# Reading mutations in a minibinder for D-aminoacyl-tRNA deacylase

The target is D-aminoacyl-tRNA deacylase from Rotaria, and the starting design is a helical minibinder of 92 residues. All structures and binding effects here are computed predictions, not measurements.

Target: MSNIRVRCLLQQCTKATLRLQDESEVTINRGMIIFVAFLKHAQLDDVIKLAKEIATVKLCESDDGLKTIVDLPGDLLIIPQATLGGRLNVHRFQYHNNINRDTGLEFYDKLVSNLRELCSQNKDNVVHAGSYGIKQIYSCETNGPAIHIIEY

Starting design: GDRELLADLSREAEKALRYARRNPDNTRQMNFDYRYLRINLRYLKKRGVSPVKIRRYRRYFRQVRRVYRRALKKAGNSEALAALDADDDDDD

Predicted starting complex, target first:
């Protein structure tokens, strides 16, 4: 797994809430929770590619089969999760391959902005995002485990 | 490198244009394609890729935008048209 640039985990949900340190809350309805980490060699075009892949992956369950979040409009909750960049070495996760903090913040903000733009036509597509570099309380309800990984 | 990225983006832009022409009522897909092409155009400009090198990509982008605008007018979608007009101010 050398040279991995992005690790992203997608989880389907019926509802999710993220509580920020300033006591505000963001809540989404049916949709996807997106956990993301950027690794050391990530470039800005990787961020654009990830946004497209999240918006076009067929993971949303419908009576007619799996659809994209754009075709079966739903919400996105984007959560920065640097621990996804961790590599287990013996008994400890190591994070030295994570992207530096300032570039990671830039890429995270761009991912959120790109997803908002790609989903902008449909008022039923709400995009919420957590704050980069801050521990935030998260909860969700699912209709069964539906976790997938985008990694490249 | 930049040459491979631009070749890939130009192929995607051409595909989006063909789709828009064949499917003049699918404004949802046209919006997605338009937005994706616009994101990449801004990225190429920010990266400093010369206007000469992006000319083909930009030409496809403008044609997709024109087809999309025409479809929005036919559908009577004034909100999306206003958003498109706002984007036009930002394209330079």
């Amino acid at each position: 797994m050398s040279n991995i640039r992005v690790r992203c985990l997608l989880q389907q949900c019926t509802k999710a809430t993220l509580r920020l340190q300033d006591e505000s809350e963001v809540t989404i309805n049916r949709g996807m929770i997106i956990f993301v980490a950027f690794l050391k060699h990530a470039q800005l075009d990787d961020v654009i590619k990830l946004a497209k892949e999240i918006a076009t992956v067929k993971l949303c369950e419908s009576d007619d089969g799996l659809k994209t979040i754009v075709d079966l409009p739903g919400d996105l909750l984007i959560i920065p999760q640097a621990t996804l960049g961790g590599r287990l070495n013996v008994h400890r996760f190591q994070y030295h391959n994570n992207i530096n903090r300032d570039t990671g913040l830039e890429f995270y903000d761009k991912l959120v902005s790109n997803l908002r733009e790609l989903c902008s036509q449909n008022k039923d597509n709400v995009v919420h995002a957590g704050s980069y570099g801050i521990k935030q309380i998260y909860s969700c309800e699912t209709n069964g485990p539906a976790i997938h990984i985008i990694e490249y | 490198g930049d040459r491979e990225l631009l070749a890939d983006l130009s192929r995607e832009a051409e595909k989006a244009l063909r789709y828009a022409r064949r499917n003049p009522d699918n404004t949802r897909q046209m919006n997605f394609d338009y937005r994706y092409l616009r994101i990449n155009l801004r990225y190429l400009k920010k990266r400093g890729v010369s206007p000469v090198k992006i000319r083909r990509y930009r030409r496809y982008f403008r044609q997709v935008r024109r087809v999309y605008r025409r479809a929005l007018k036919k559908a009577g979608n004034s909100e999306a048209l206003a958003a498109l007009d706002a984007d036009d101010d930002d394209d330079d």

The binder initially sits on the target mainly through helix 2. Its F32, Y36, I39 and Y43 cover a largely nonpolar surface that includes target L44, I48, A55 and L118. Around them, binder R38 and R42 form salt bridges with target E117, and E12 in helix 1 pairs with target K52.

Each mutant is compared with the parent, meaning the best design so far.

## R28L

Problem: What happens when leucine replaces this arginine in helix 2?

Solution: R28L ranks far worse, and the parent stays. R28 rests against target V70, whereas the mutant has no reliable pose. Leucine might seem a natural partner for valine, but arginine's reach or charge may matter here, beside the acidic target D71.

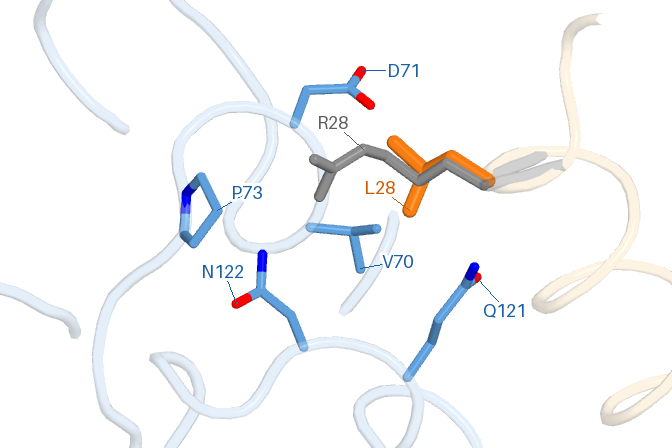
R28L near target V70, D71 and Q121, with the old side chain gray, the new one orange and target residues blue. Each close-up shows one of several predicted models, with close polar atoms joined by dashes; a bond that most other predictions lack is treated as absent in the text.

## I39S

Problem: How does a small, polar serine fare at position 39 of helix 2?

Solution: The predicted effect of I39S is strongly negative, so it is dropped. Isoleucine packs against target I48, N114, E117 and L118. Serine touches E117 and hydrogen-bonds to N114 and the K110 backbone, but leaves I48 and L118. The binder shifts, and its R42 loses the bridge to target E117. The new hydrogen bonds probably cannot replace the nonpolar packing.

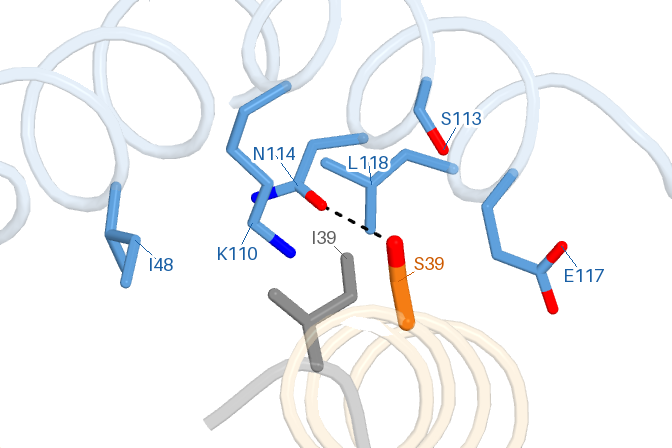
I39S with target I48, K110, N114, E117 and L118.

## D8Y

Problem: What does exchanging aspartate for tyrosine in helix 1 do?

Solution: D8Y ranks better and becomes the parent. D8 has no lasting target contact, while Y8 lies against target D45, I48 and K49. The pose adjusts, bringing binder L5 onto target L44 and D45, though binder R38 loses its bridge to target E117. The broad ring likely helps helix 1 join the interface.

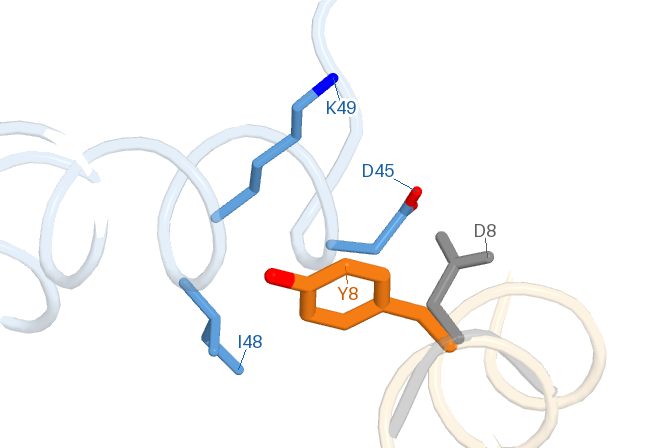
D8Y with target D45, I48 and K49.

## E4R

Problem: What follows from reversing the charge at position 4 in helix 1?

Solution: E4R has a positive predicted effect and is carried forward. E4 only grazes target D45. R4 packs against target Q43 and D45 and forms salt bridges with D45 and D46. Matching this acidic patch apparently outweighs the nearby positive charge of target R5.

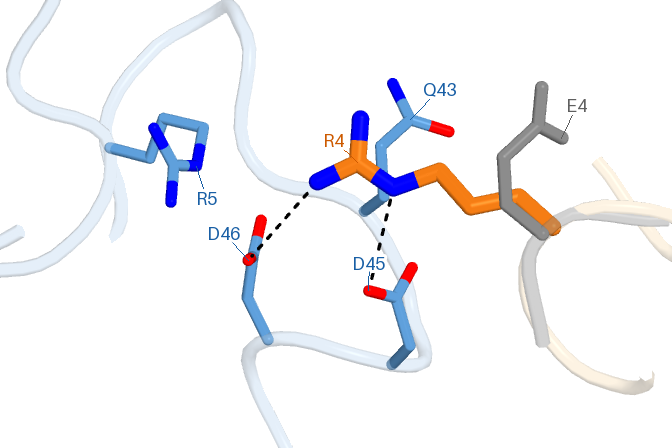
E4R with target R5, Q43, D45 and D46.

## Y8Q+L9Y+F32Y

Problem: How do two mutations in helix 1 combine with an added hydroxyl in helix 2?

Solution: Y8Q+L9Y+F32Y ranks far below the parent and is discarded. In the parent, Y8 covers target D45, I48 and K49, L9 touches I48, and F32 packs against K52, A55, T56 and L118. The mutant yields no dependable pose. Disturbed packing is plausible, but no single mutation can be blamed.

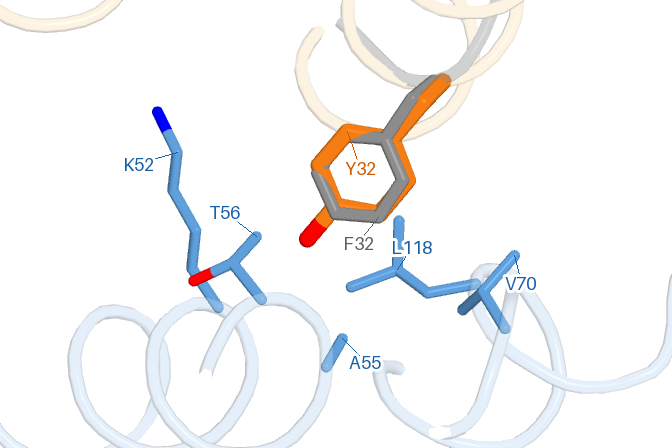
F32Y with target K52, A55, T56, V70 and L118.

## E14R+N40Q+N77D

Problem: What comes of a charge reversal in helix 1, a longer amide in helix 2 and a new acid in a loop?

Solution: E14R+N40Q+N77D ranks better and takes over as parent. Positions 14 and 77 have no stable target contact before or after. Like N40, Q40 touches target I48 and hydrogen-bonds to K110 and N114. Binder R35 trades its salt bridge with target E117 for contacts with L118 and Q121. These contacts do not clearly explain the gain, and credit belongs to the set.

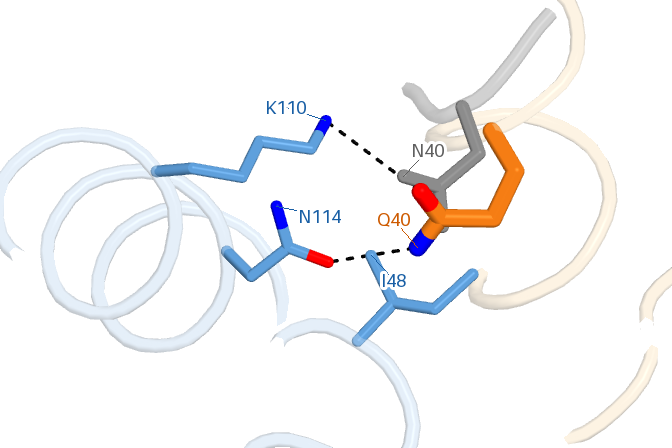
N40Q with target I48, K110 and N114.

## R4E+F32I+I39S

Problem: What if position 4 returns to glutamate while two side chains in helix 2 shrink?

Solution: For R4E+F32I+I39S, the predicted effect is strongly negative, and the parent is kept. No pose is trustworthy. The mutations remove the arginine paired with target D45 and D46, the ring against A55 and T56, and the isoleucine on E117 and L118. Earlier single mutants make R4E and I39S likely contributors, while the role of F32I is unresolved.

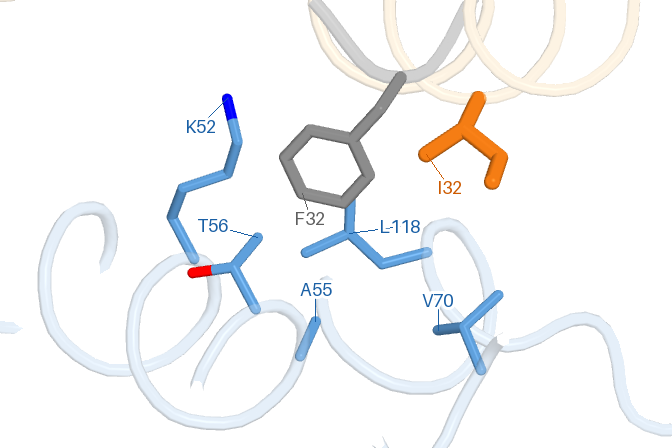
F32I with target K52, A55, T56, V70 and L118.

## K53R

Problem: Does swapping lysine for arginine in helix 3 matter?

Solution: K53R ranks about level with the parent and is not adopted. Neither side chain holds a contact with the target, and the charge is unchanged, which probably leaves the interface undisturbed.

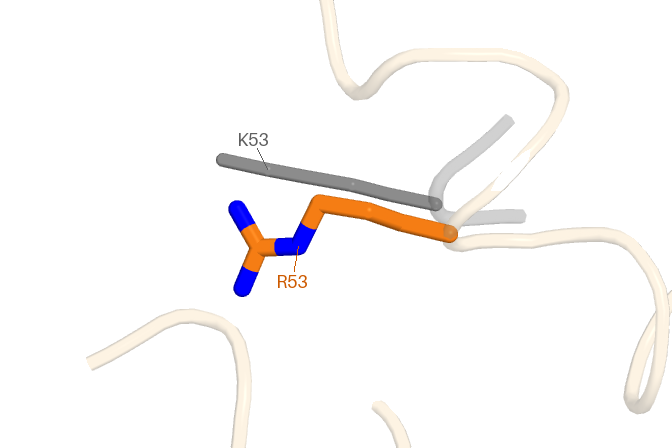
K53R, with no target residue near enough to draw.

## R47K

Problem: How does lysine compare with arginine at position 47 of helix 2?

Solution: The predicted effect of R47K is neutral, so the parent remains. R47 forms a salt bridge with target E106, while K47 finds no consistent partner. That bridge seems to contribute little.

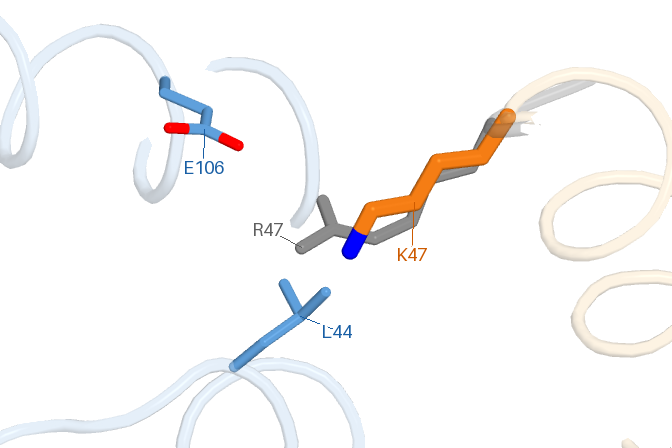
R47K with target L44 and E106.

## L5K

Problem: What does a lysine in place of this helix 1 leucine do?

Solution: L5K ranks much worse and is rejected. L5 packs against target L44, D45 and I48. K5 retains only D45, through a salt bridge, and the binder shifts, taking its R4 off target Q43. The new charge pair appears a poor substitute for covering L44 and I48.

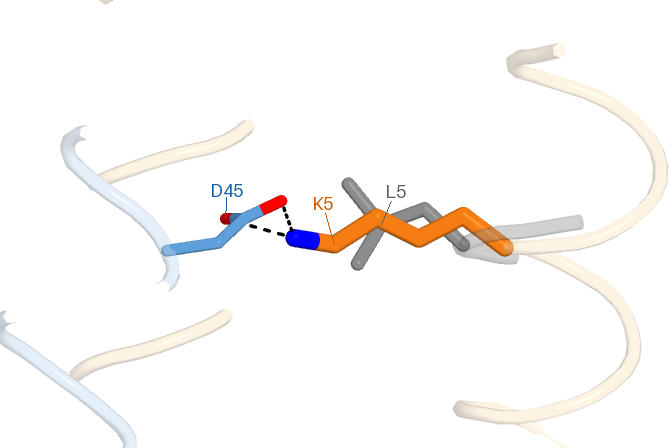
L5K with target D45.

## Y36M

Problem: How does flexible methionine fare in place of tyrosine 36 in helix 2?

Solution: Y36M has a large negative predicted effect and is set aside. Y36 packs against target I48, K52 and L118 and hydrogen-bonds to the I48 backbone. Methionine keeps K52 and L118 but loses I48, and the pose moves. This suggests that the site needs tyrosine's ring, its hydroxyl or both.

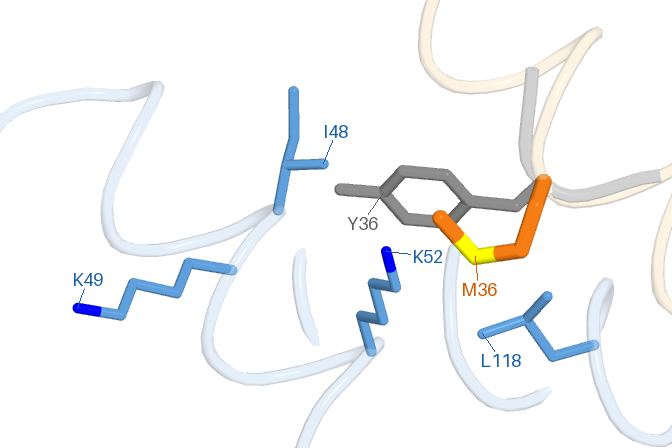
Y36M with target I48, K49, K52 and L118.

## R35K

Problem: What changes when lysine replaces arginine 35 in helix 2?

Solution: R35K leaves the ranking essentially unchanged, and the parent stands. R35 hydrogen-bonds to target Q121 and the backbone of E117 and L118, also packing against L118 and Q121. K35 merely brushes E117 and Q121. The arginine's network looks important but is apparently dispensable.

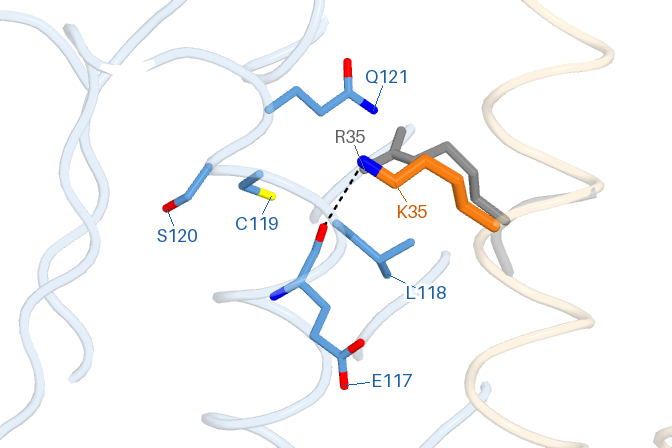
R35K with target E117, L118 and Q121.

## Y36H

Problem: What is the effect of histidine, a smaller polar ring, at position 36?

Solution: Y36H ranks far worse, leaving the parent in place. Tyrosine's contacts with target I48, K52 and L118 give way to a different pose, where H36 hydrogen-bonds to target D109. Together with Y36M, this suggests that tyrosine's combination of size, nonpolar surface and hydroxyl reach helps seat the binder.

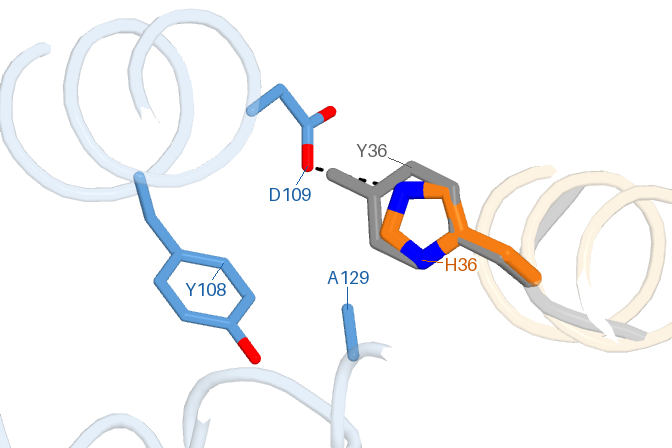
Y36H with target Y108, D109 and A129.

## L9F+R28L+F32W

Problem: How do larger side chains at positions 9 and 32 fare alongside leucine at 28?

Solution: The predicted effect of L9F+R28L+F32W is heavily negative, and it is not kept. In the parent, L9 touches target I48, R28 now bridges to D71, and F32 sits against K52, A55, T56 and L118. The mutant has no convincing pose. The rings may crowd the interface, but R28L was damaging alone and could suffice.

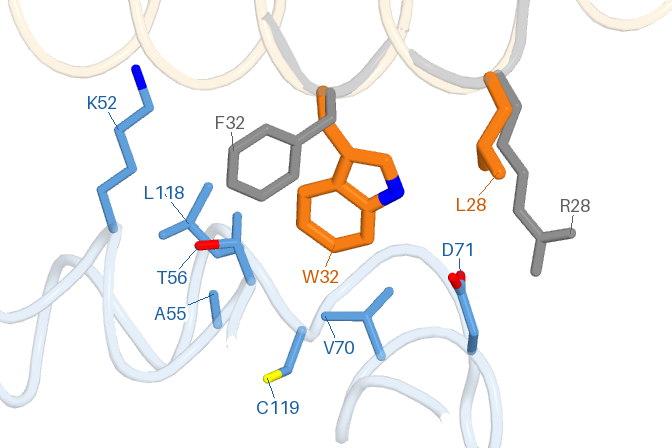
F32W and R28L with target A55, T56, V70, D71 and L118.

## R28H+I39V+R42F

Problem: What happens when helix 2 exchanges two arginines for rings and isoleucine for valine?

Solution: R28H+I39V+R42F ranks much worse, so the parent is retained. H28 makes a hydrogen bond to target D71 in place of a salt bridge. V39 keeps target E117 but loses L118, and F42 has no regular contact where R42 bridged to E117. Weaker charge pairing and reduced packing may both contribute, though their shares are unknown.

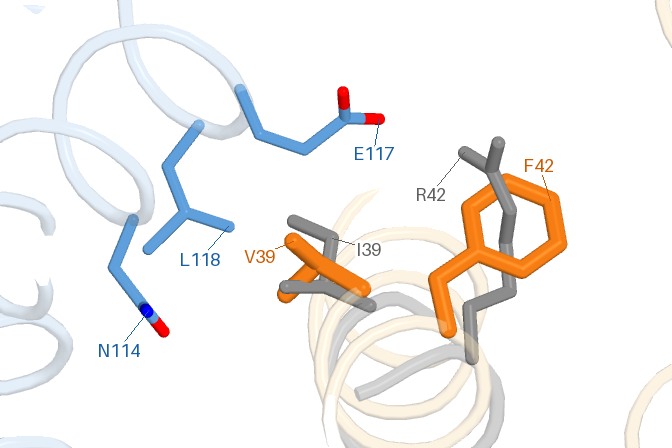
I39V and R42F with target N114, E117 and L118.

## The final design

The best design carries E4R+D8Y+E14R+N40Q+N77D. It ranks far better than the start, and its interface is predicted with confidence.

Final design: GDRRLLAYLSREARKALRYARRNPDNTRQMNFDYRYLRIQLRYLKKRGVSPVKIRRYRRYFRQVRRVYRRALKKAGDSEALAALDADDDDDD

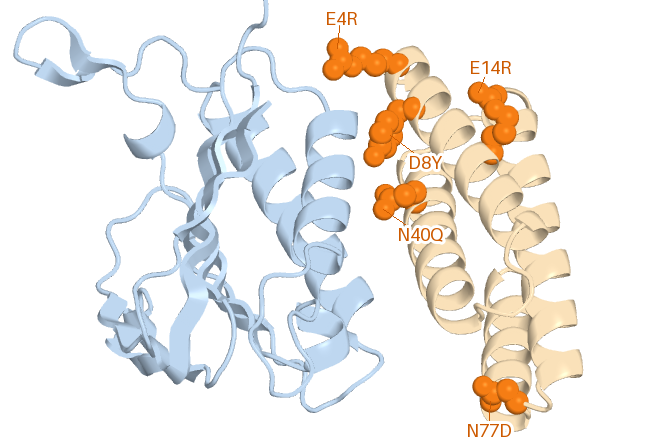
The whole final complex, with the target pale blue, the binder pale orange and side chains that differ from the start as orange spheres.

## What this target wants

The predictions favor two binder helices covering the nonpolar surface around target L44, I48 and L118. Single mutants support leucine at binder position 5, tyrosine at 8 and 36, and isoleucine at 39. L9 and F32 also pack here, though they are only ever changed alongside other residues.

Around this core, the predictions favor arginine at binder position 4, facing target D45 and D46, and at 28, facing D71. The best design also pairs binder E12 with target K52, R42 with E117, and Q40 with K110 and N114, although their individual value is untested. Binder positions 35, 47 and 53 accept either lysine or arginine.

The changes predicted to weaken binding, and so to avoid, include lysine at 5, serine at 39, leucine at 28, and methionine or histidine at 36. In these models, a new polar contact does not make up for lost packing on target I48 and its neighbors.